# Designing a minibinder for a winged helix-turn-helix domain

The target is a winged helix-turn-helix domain-containing protein from uncultured Acetatifactor sp.

Target sequence: MSCWCVLKRNECSQNVYRMDNVAIHEKEHMVLLDGNPVELKPMEYSLLLMLVRHPNMVFSREQLLQEVWGDRYFGETRTVDNHIAILRKKLNWSEKIVTVHRVGYKLEVR

Starting minibinder: SRAVRELVREIRRNLPVSNEDLEMIVEMARGHARTFLRRLRKAKRRGEDLSALAERFRESFREQALAEYGSTRAKRIVHRLLARRFRRLVRRAQ

Computed backbone of the complex, before any changes:
Amino acid sequence: MSCWCVLKRNECSQNVYRMDNVAIHEKEHMVLLDGNPVELKPMEYSLLLMLVRHPNMVFSREQLLQEVWGDRYFGETRTVDNHIAILRKKLNWSEKIVTVHRVGYKLEVR
Amino acid sequence: SRAVRELVREIRRNLPVSNEDLEMIVEMARGHARTFLRRLRKAKRRGEDLSALAERFRESFREQALAEYGSTRAKRIVHRLLARRFRRLVRRAQ
Repeated sequence: MSCWCVLKRNECSQNVYRMDNVAIHEKEHMVLLDGNPVELKPMEYSLLLMLVRHPNMVFSREQLLQEVWGDRYFGETRTVDNHIAILRKKLNWSEKIVTVHRVGYKLEVR
Repeated sequence: SRAVRELVREIRRNLPVSNEDLEMIVEMARGHARTFLRRLRKAKRRGEDLSALAERFRESFREQALAEYGSTRAKRIVHRLLARRFRRLVRRAQ
């Protein structure tokens, strides 16, 4: 993750995640769908970043709740399901964010 | 539980937000209230500070759900509803 930062310092400071039709400009806190800005609420954006930083890794709902919402969130894991559904809709990623039955969610990248 | 259903009903009746935001707020409030009731029973058995527990749960909801899905007016309404409901539950538990 960070090894190419040493060689290209400007590249690390301008990291862009590109997944199909979506580009995430982390420094600008900006998400583009087919080149057009998409508005994500803070936790939607944080959830998206968690997934794109760990492609093909399966996260349980409990892991996502802990990692994205933190220790102080006392709600139920259904919050994760709702935010996943919003990401799928806003990014047209119904096939990219995969439900792994009885385990959790992953962002599938070839 | 009845207390959670009553809270949800009050939220649905009183919030001036879009239907999409309302459903998100309701589901988060339901989860917080259910978790609060489970923790309240444990805290009572252990002699813990029930009012402090209620405050932590209200703050969590404000910081996580309301900041994201509500107008300023809607946030104040929900905060008051939770404060009244959780305070009543604490009194009954004591």

All structures, and all verdicts on whether a change helps, harms or preserves binding, are computed rather than measured.

## The binder's third helix

The first mutant changes E to L at position 68. The binder's E68 rests against the target's K41, P42 and M43 and hydrogen-bonds to the M43 backbone. Does this mutant outperform the starting design?

No, it is predicted to do far worse, and no reliable complex emerges. Leucine's side chain can neither accept a hydrogen bond nor complement the positive K41, which probably explains the loss.

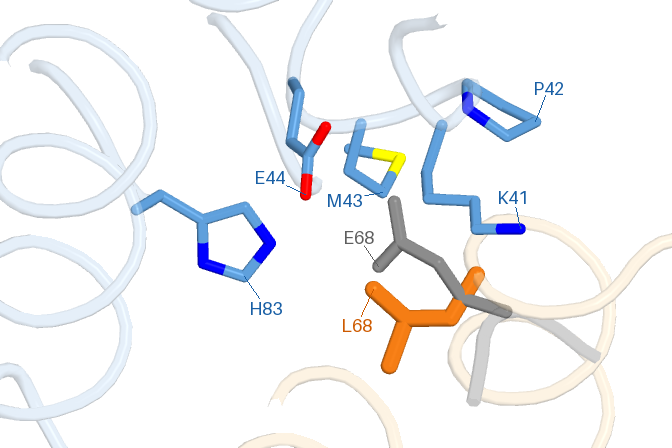
E to L at position 68 near target K41, P42 and M43, with the old side chain gray, the new one orange and target residues blue. Dashes in these pictures mark polar contacts in a single prediction; only those that persist from model to model count as bonds in the text.

The binder's Q64 lies against the target's Y73. What does Q to H at position 64 do to complex formation?

It is predicted to favor it strongly, and this becomes the best design so far. H64 touches target W69 as well as Y73, although binder T35 loses its hydrogen bond to the target's F74 backbone. A flat ring seems well suited to these aromatic neighbors.

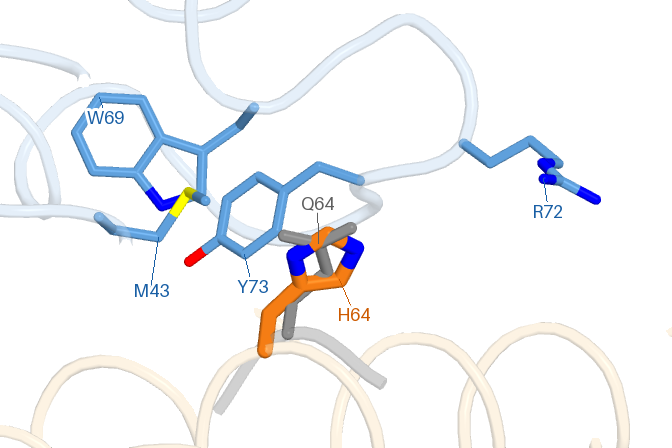
Q to H at position 64, with target W69, R72 and Y73.

The next mutant combines E to D at position 68, beside target K41 to M43, with K to F at position 75, which has no steady target contact. True or false: it binds less tightly than the best design so far?

False; it is predicted to bind more tightly, and both mutations are kept. D68 gives up P42 but retains K41, M43 and the backbone bond, while F75 stays off the target. Binder A67 now meets P42, and H64 bonds to the W69 backbone. Binder Y69 loses its hydrogen bonds to target E44 and H83, and binder R38 its salt bridge to E76. The shorter acid may let the helix settle differently, but neither mutation is tested alone.

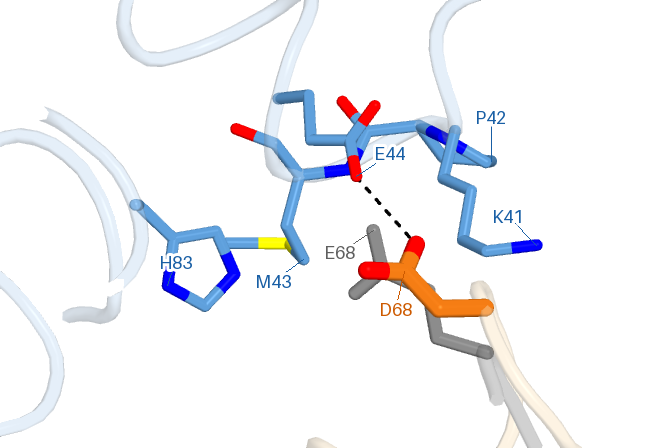
E to D at position 68, with target K41, P42 and M43.

Now take E to Q at position 63, which has no lasting target contact, and Y to G at position 69, which leans on target K41. Does the pair beat the best design so far?

No, the prediction is far worse. Q63 remains unengaged, G69 only grazes K41, and binder A67 leaves P42. New bonds from binder D68 and R38 do not compensate. Losing the ring and putting a flexible glycine in a helix are plausible causes, though Q63 may contribute.

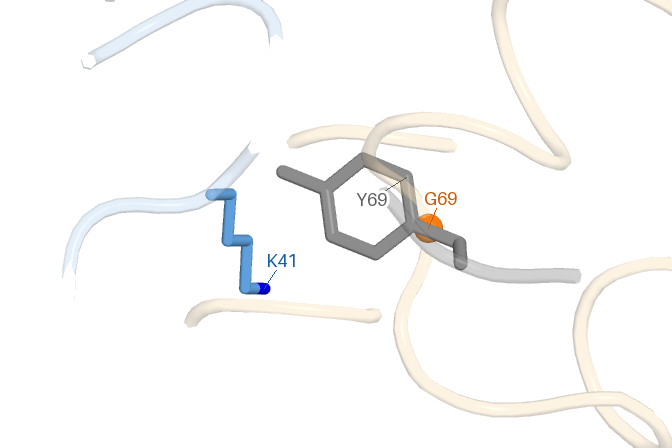
Y to G at position 69, with target K41.

## The second helix and the target's loop around F74

The binder's M24 nestles against target N82, H83 and I86, while its G31 just brushes G75 and E76. How do M to H at position 24 and G to K at position 31 affect complex formation?

They are predicted to disfavor it heavily, leaving no dependable binding arrangement. Histidine is more polar and less pliable than methionine, and lysine adds bulk near the loop. Either could be responsible.

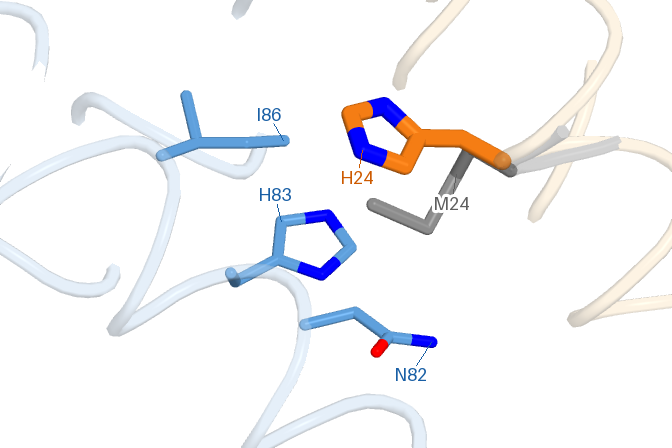
M to H at position 24, overlaid on the earlier design's pose, with target N82, H83 and I86.

Consider G to K at position 31 alone, again beside target G75 and E76. True or false: binding weakens?

True; predicted binding is far weaker, with no convincing complex. This mutation could therefore account for the previous result by itself. Although lysine might pair with E76, there is probably no room for it where the helix passes the loop.

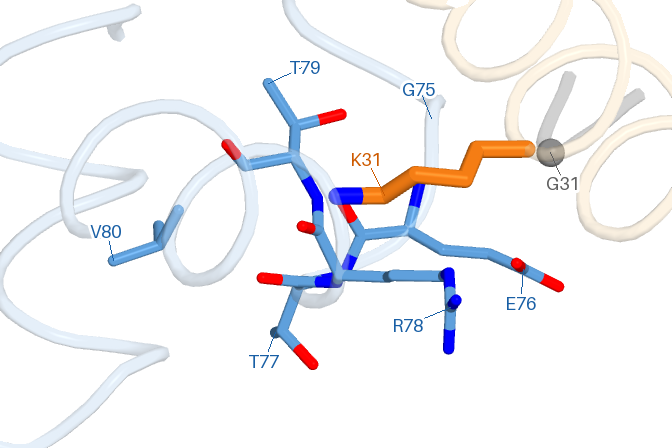
G to K at position 31, overlaid on the earlier design's pose, with target G75 to V80.

Another mutant pairs E to Q at position 20, which forms a salt bridge with target K89, and G to P at position 31, by the same loop. Does it improve on the best design so far?

No, it is predicted to fare far worse and finds no trustworthy placement. Glutamine removes the charge facing K89, and proline may both crowd the loop and distort the helix. Their effects cannot be separated.

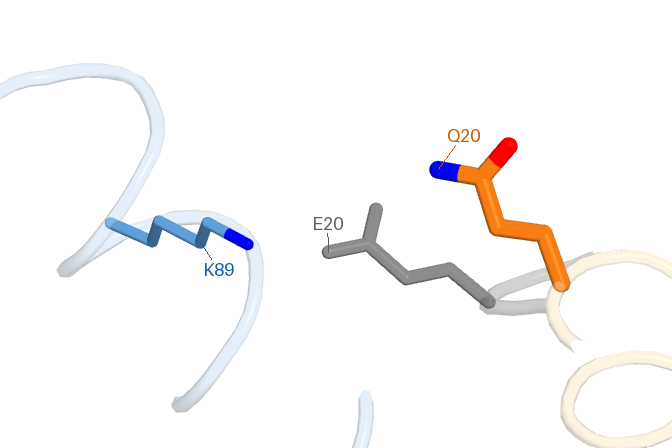
E to Q at position 20, overlaid on the earlier design's pose, with target K89.

The binder's F57 and S60 both touch target F74, and S60 hydrogen-bonds to the backbone of R72 and F74. What follows from F to N at position 57 with S to L at position 60?

Complex formation is predicted to suffer greatly, and the binder's position becomes uncertain. The pair removes an aromatic partner for F74 and the hydroxyl that grips the loop, and either loss could matter.

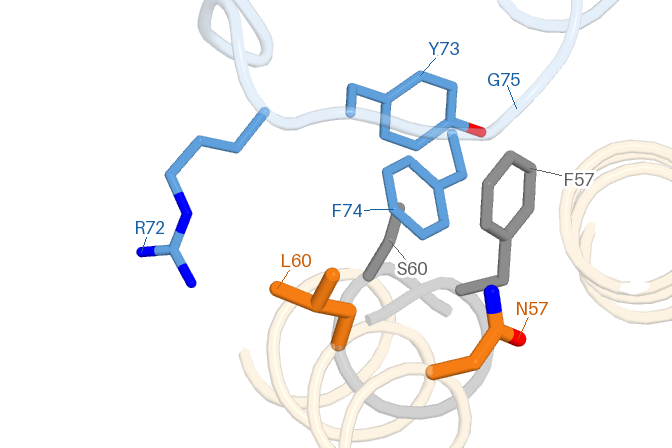
F to N at position 57 and S to L at position 60, with target R72 to G75.

## Around the target's K41, P42 and H83

The binder's Y69 rests on target K41. True or false: Y to I at position 69 loosens binding?

True, it is predicted to bind less tightly. I69 makes no steady contact, and binder D68 also leaves K41, despite new links from D68 to target H83 and from binder R38 to E76. As with glycine, the replacement apparently lacks the reach and broad face that tyrosine offers the lysine.

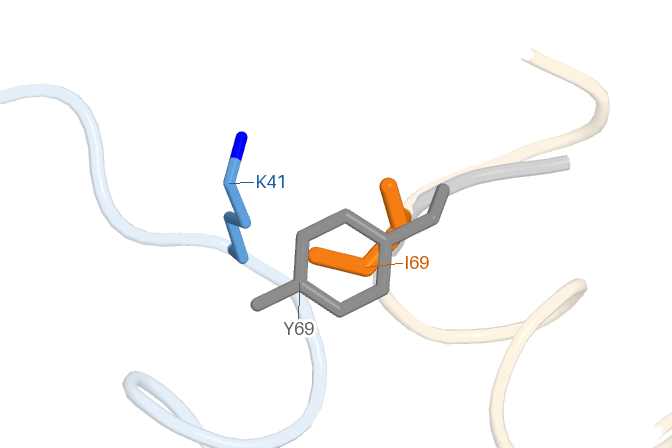
Y to I at position 69, with target K41.

Next come D to Y at position 21, which forms a salt bridge with target K41, and S to T at position 60, which bonds to the loop backbone. Does this mutant surpass the best design so far?

No, it is predicted to fall far short, without a credible complex. Tyrosine cannot form the salt bridge, and threonine's extra methyl may crowd the loop even though a hydroxyl remains. Neither is singled out.

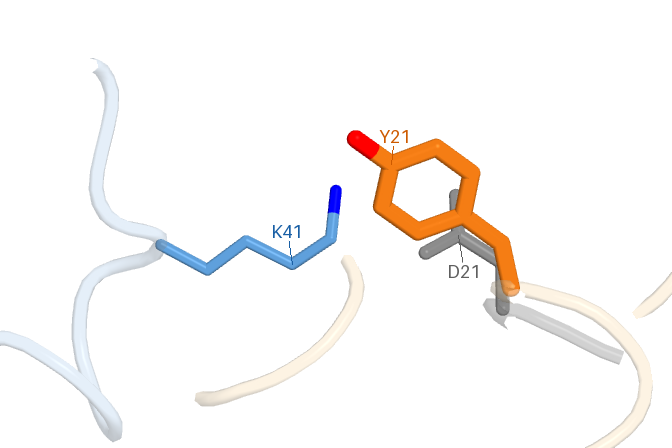
D to Y at position 21, overlaid on the earlier design's pose, with target K41.

The binder's A67 touches target P42. What effect does A to P at position 67 have on complex formation?

It is predicted to leave it about unchanged, so alanine stays. P67 touches P42 and also M43. This site seems to tolerate a compact nonpolar ring, but the added contact brings no clear benefit.

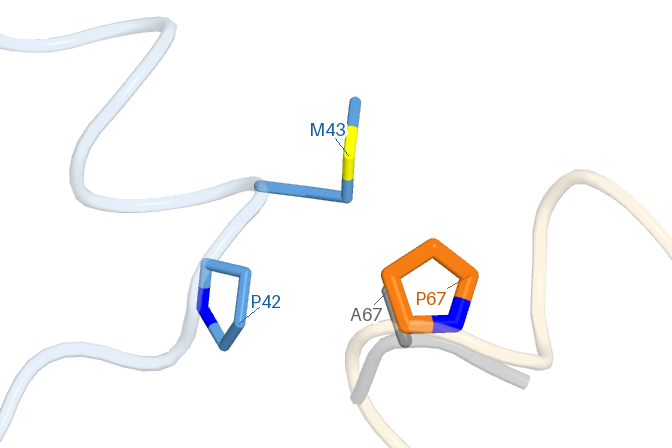
A to P at position 67, with target P42 and M43.

Take M to F at position 24, against target N82, H83 and I86, with E to R at position 27, which forms a salt bridge with target R78. True or false: the mutant holds the target less tightly?

True, and by a wide predicted margin. F24 keeps only I86, and R27 loses the bridge and merely skims N82. Binder M28, H64 and A67 also lose contacts. A rigid ring may fit poorly, arginine may be repelled by R78, or both.

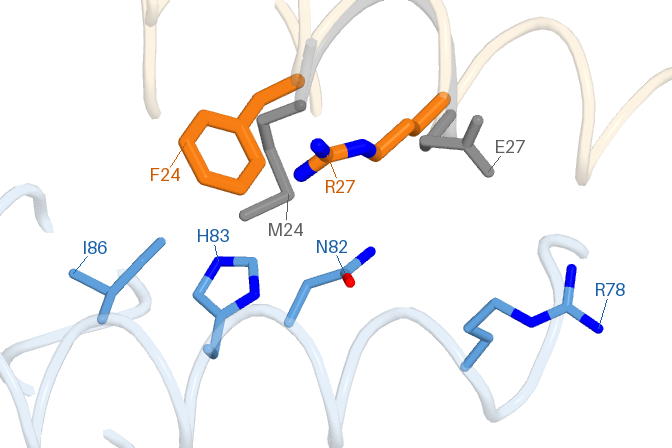
M to F at position 24 and E to R at position 27, with target R78, N82, H83 and I86.

The binder's M28 lies against target Y73. Is M to F at position 28 an improvement?

No, it is predicted to be far worse. F28 keeps Y73 and adds target T79 and H83, while binder A67 loses P42. The ring may nudge the binder out of position, so touching more of the target need not help.

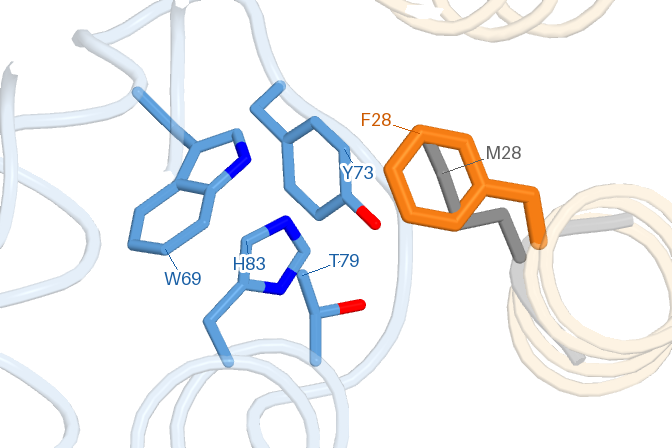
M to F at position 28, with target Y73, T79 and H83.

The binder's E20 and D21 form salt bridges with target K89 and K41, respectively. How does the complex respond to E to R at position 20 with D to S at position 21?

It is predicted to be strongly disfavored. R20 puts a positive charge near K89, and S21 makes no stable contact. Binder H64 and A67 lose their packing with W69 and P42, though R38 regains E76. Together, the two acids appear important for securing the binder.

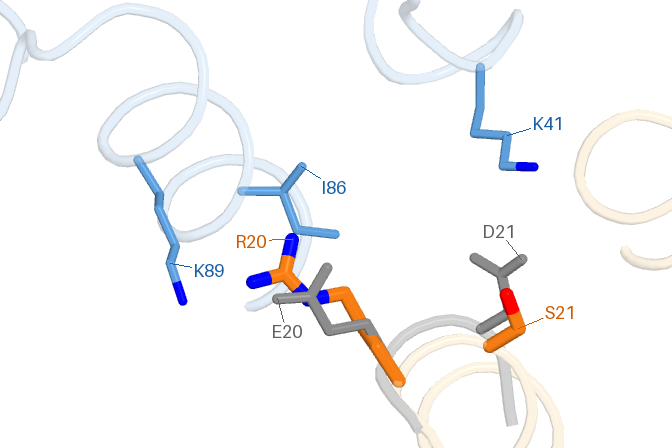
E to R at position 20 and D to S at position 21, with target K41, I86 and K89.

Return to the methionine beside target Y73. True or false: M to W at position 28 gives weaker binding than the best design so far?

True, much weaker by prediction. W28 reaches target T79 and H83 but abandons Y73, and binder A67 again loses P42. Both aromatic replacements suggest that this space suits a slender, flexible chain.

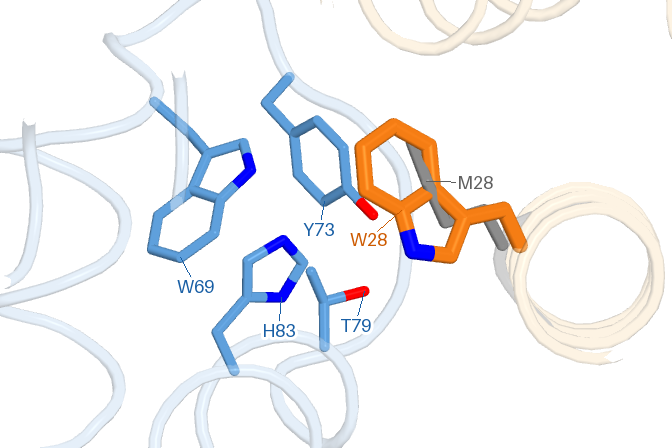
M to W at position 28, with target Y73, T79 and H83.

## The target's R72 to E76 loop and K41 to M43 patch

Now combine G to A at position 31, next to target G75 and E76, with Y to K at position 69, which rests on target K41. Does this outperform the best design so far?

No, it is predicted to do far worse, with no well-defined complex. Even a methyl may be too much at position 31, but K69 could also repel K41, so the cause remains open.

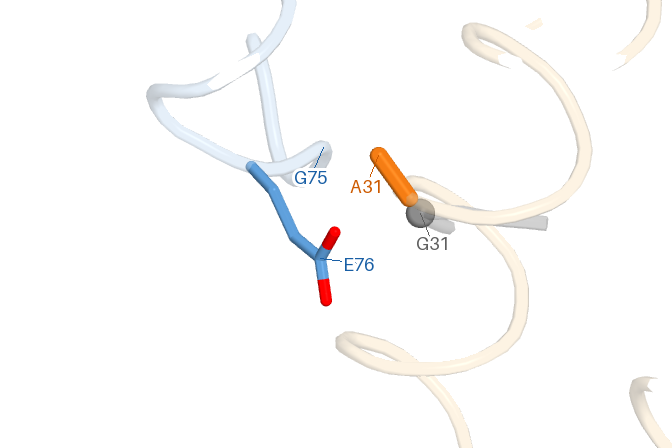
G to A at position 31, overlaid on the earlier design's pose, with target G75 and E76.

The binder's H32 contacts target Y73, F74 and G75 and bonds to the G75 backbone, while its A67 touches P42. What do H to I at position 32 and A to P at position 67 do to complex formation?

They are predicted to favor it, and this becomes the best design so far. I32 touches the loop only lightly, P67 keeps P42, and binder H64 gains target R72. Since proline alone was neutral, the gain probably comes from isoleucine or the combination. The contacts do not readily explain it.

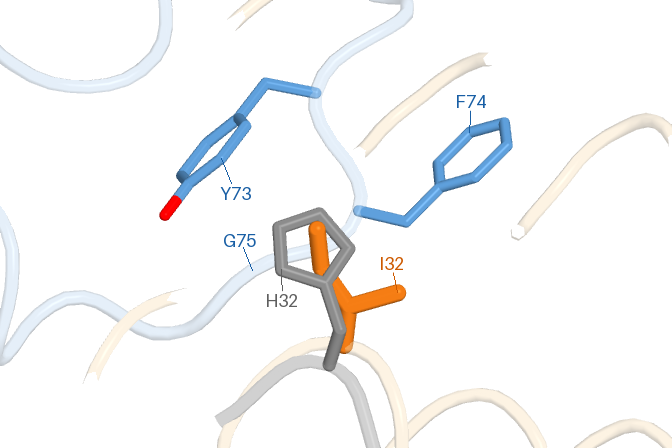
H to I at position 32, with target Y73, F74 and G75.

Consider S to T at position 60, which bonds to the target's R72 and F74 backbone, with D to A at position 68, which touches K41 and bonds to the M43 backbone. True or false: binding weakens?

True; it is predicted to weaken sharply, and no reliable arrangement is found. Alanine, like leucine earlier, removes the acid at position 68. Threonine may also interfere, but it is never tested alone.

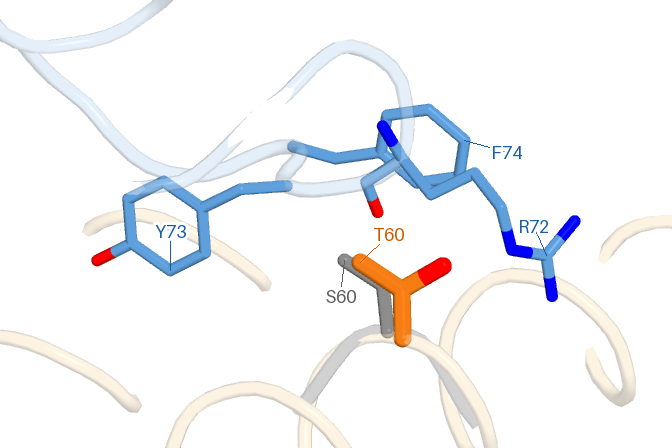
S to T at position 60, overlaid on the earlier design's pose, with target R72, Y73 and F74.

## What the target wants from a binder

The best design overall carries H to I at position 32, Q to H at 64, A to P at 67, E to D at 68 and K to F at 75. It is predicted to bind far better than the start, with a confidently modelled interface.

Final sequence: SRAVRELVREIRRNLPVSNEDLEMIVEMARGIARTFLRRLRKAKRRGEDLSALAERFRESFREHALPDYGSTRAFRIVHRLLARRFRRLVRRAQ

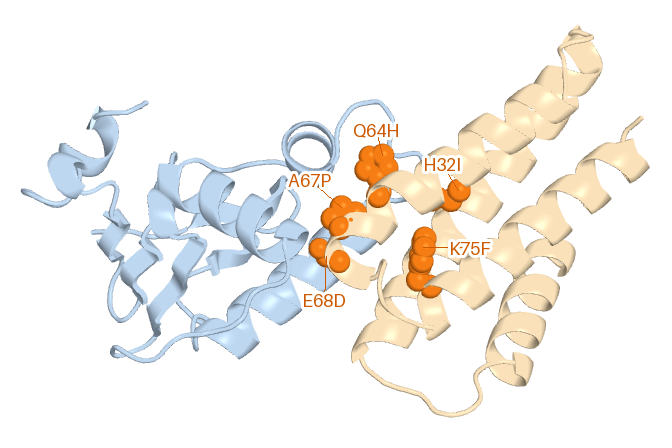
The final complex, with the target pale blue, the binder pale orange and the side chains that differ from the start as orange spheres.

The predictions favor histidine at binder position 64, against target W69, R72 and Y73, and an acid at 68, by K41 and the M43 backbone. They also favor keeping glycine at 31, methionine at 28 and tyrosine at 69. Position 67 accepts alanine or proline, and 32 can do without its hydrogen bond.

Paired mutations, which are less conclusive, support acids at binder positions 20, 21 and 27, facing target K89, K41 and R78. They likewise support methionine at 24, against N82, H83 and I86, and phenylalanine at 57 with serine at 60 to hold the F74 loop. The predictions argue against bulk at 31, large rings at 28, nonpolar side chains at 68 and positive charges facing the target's lysines and arginines.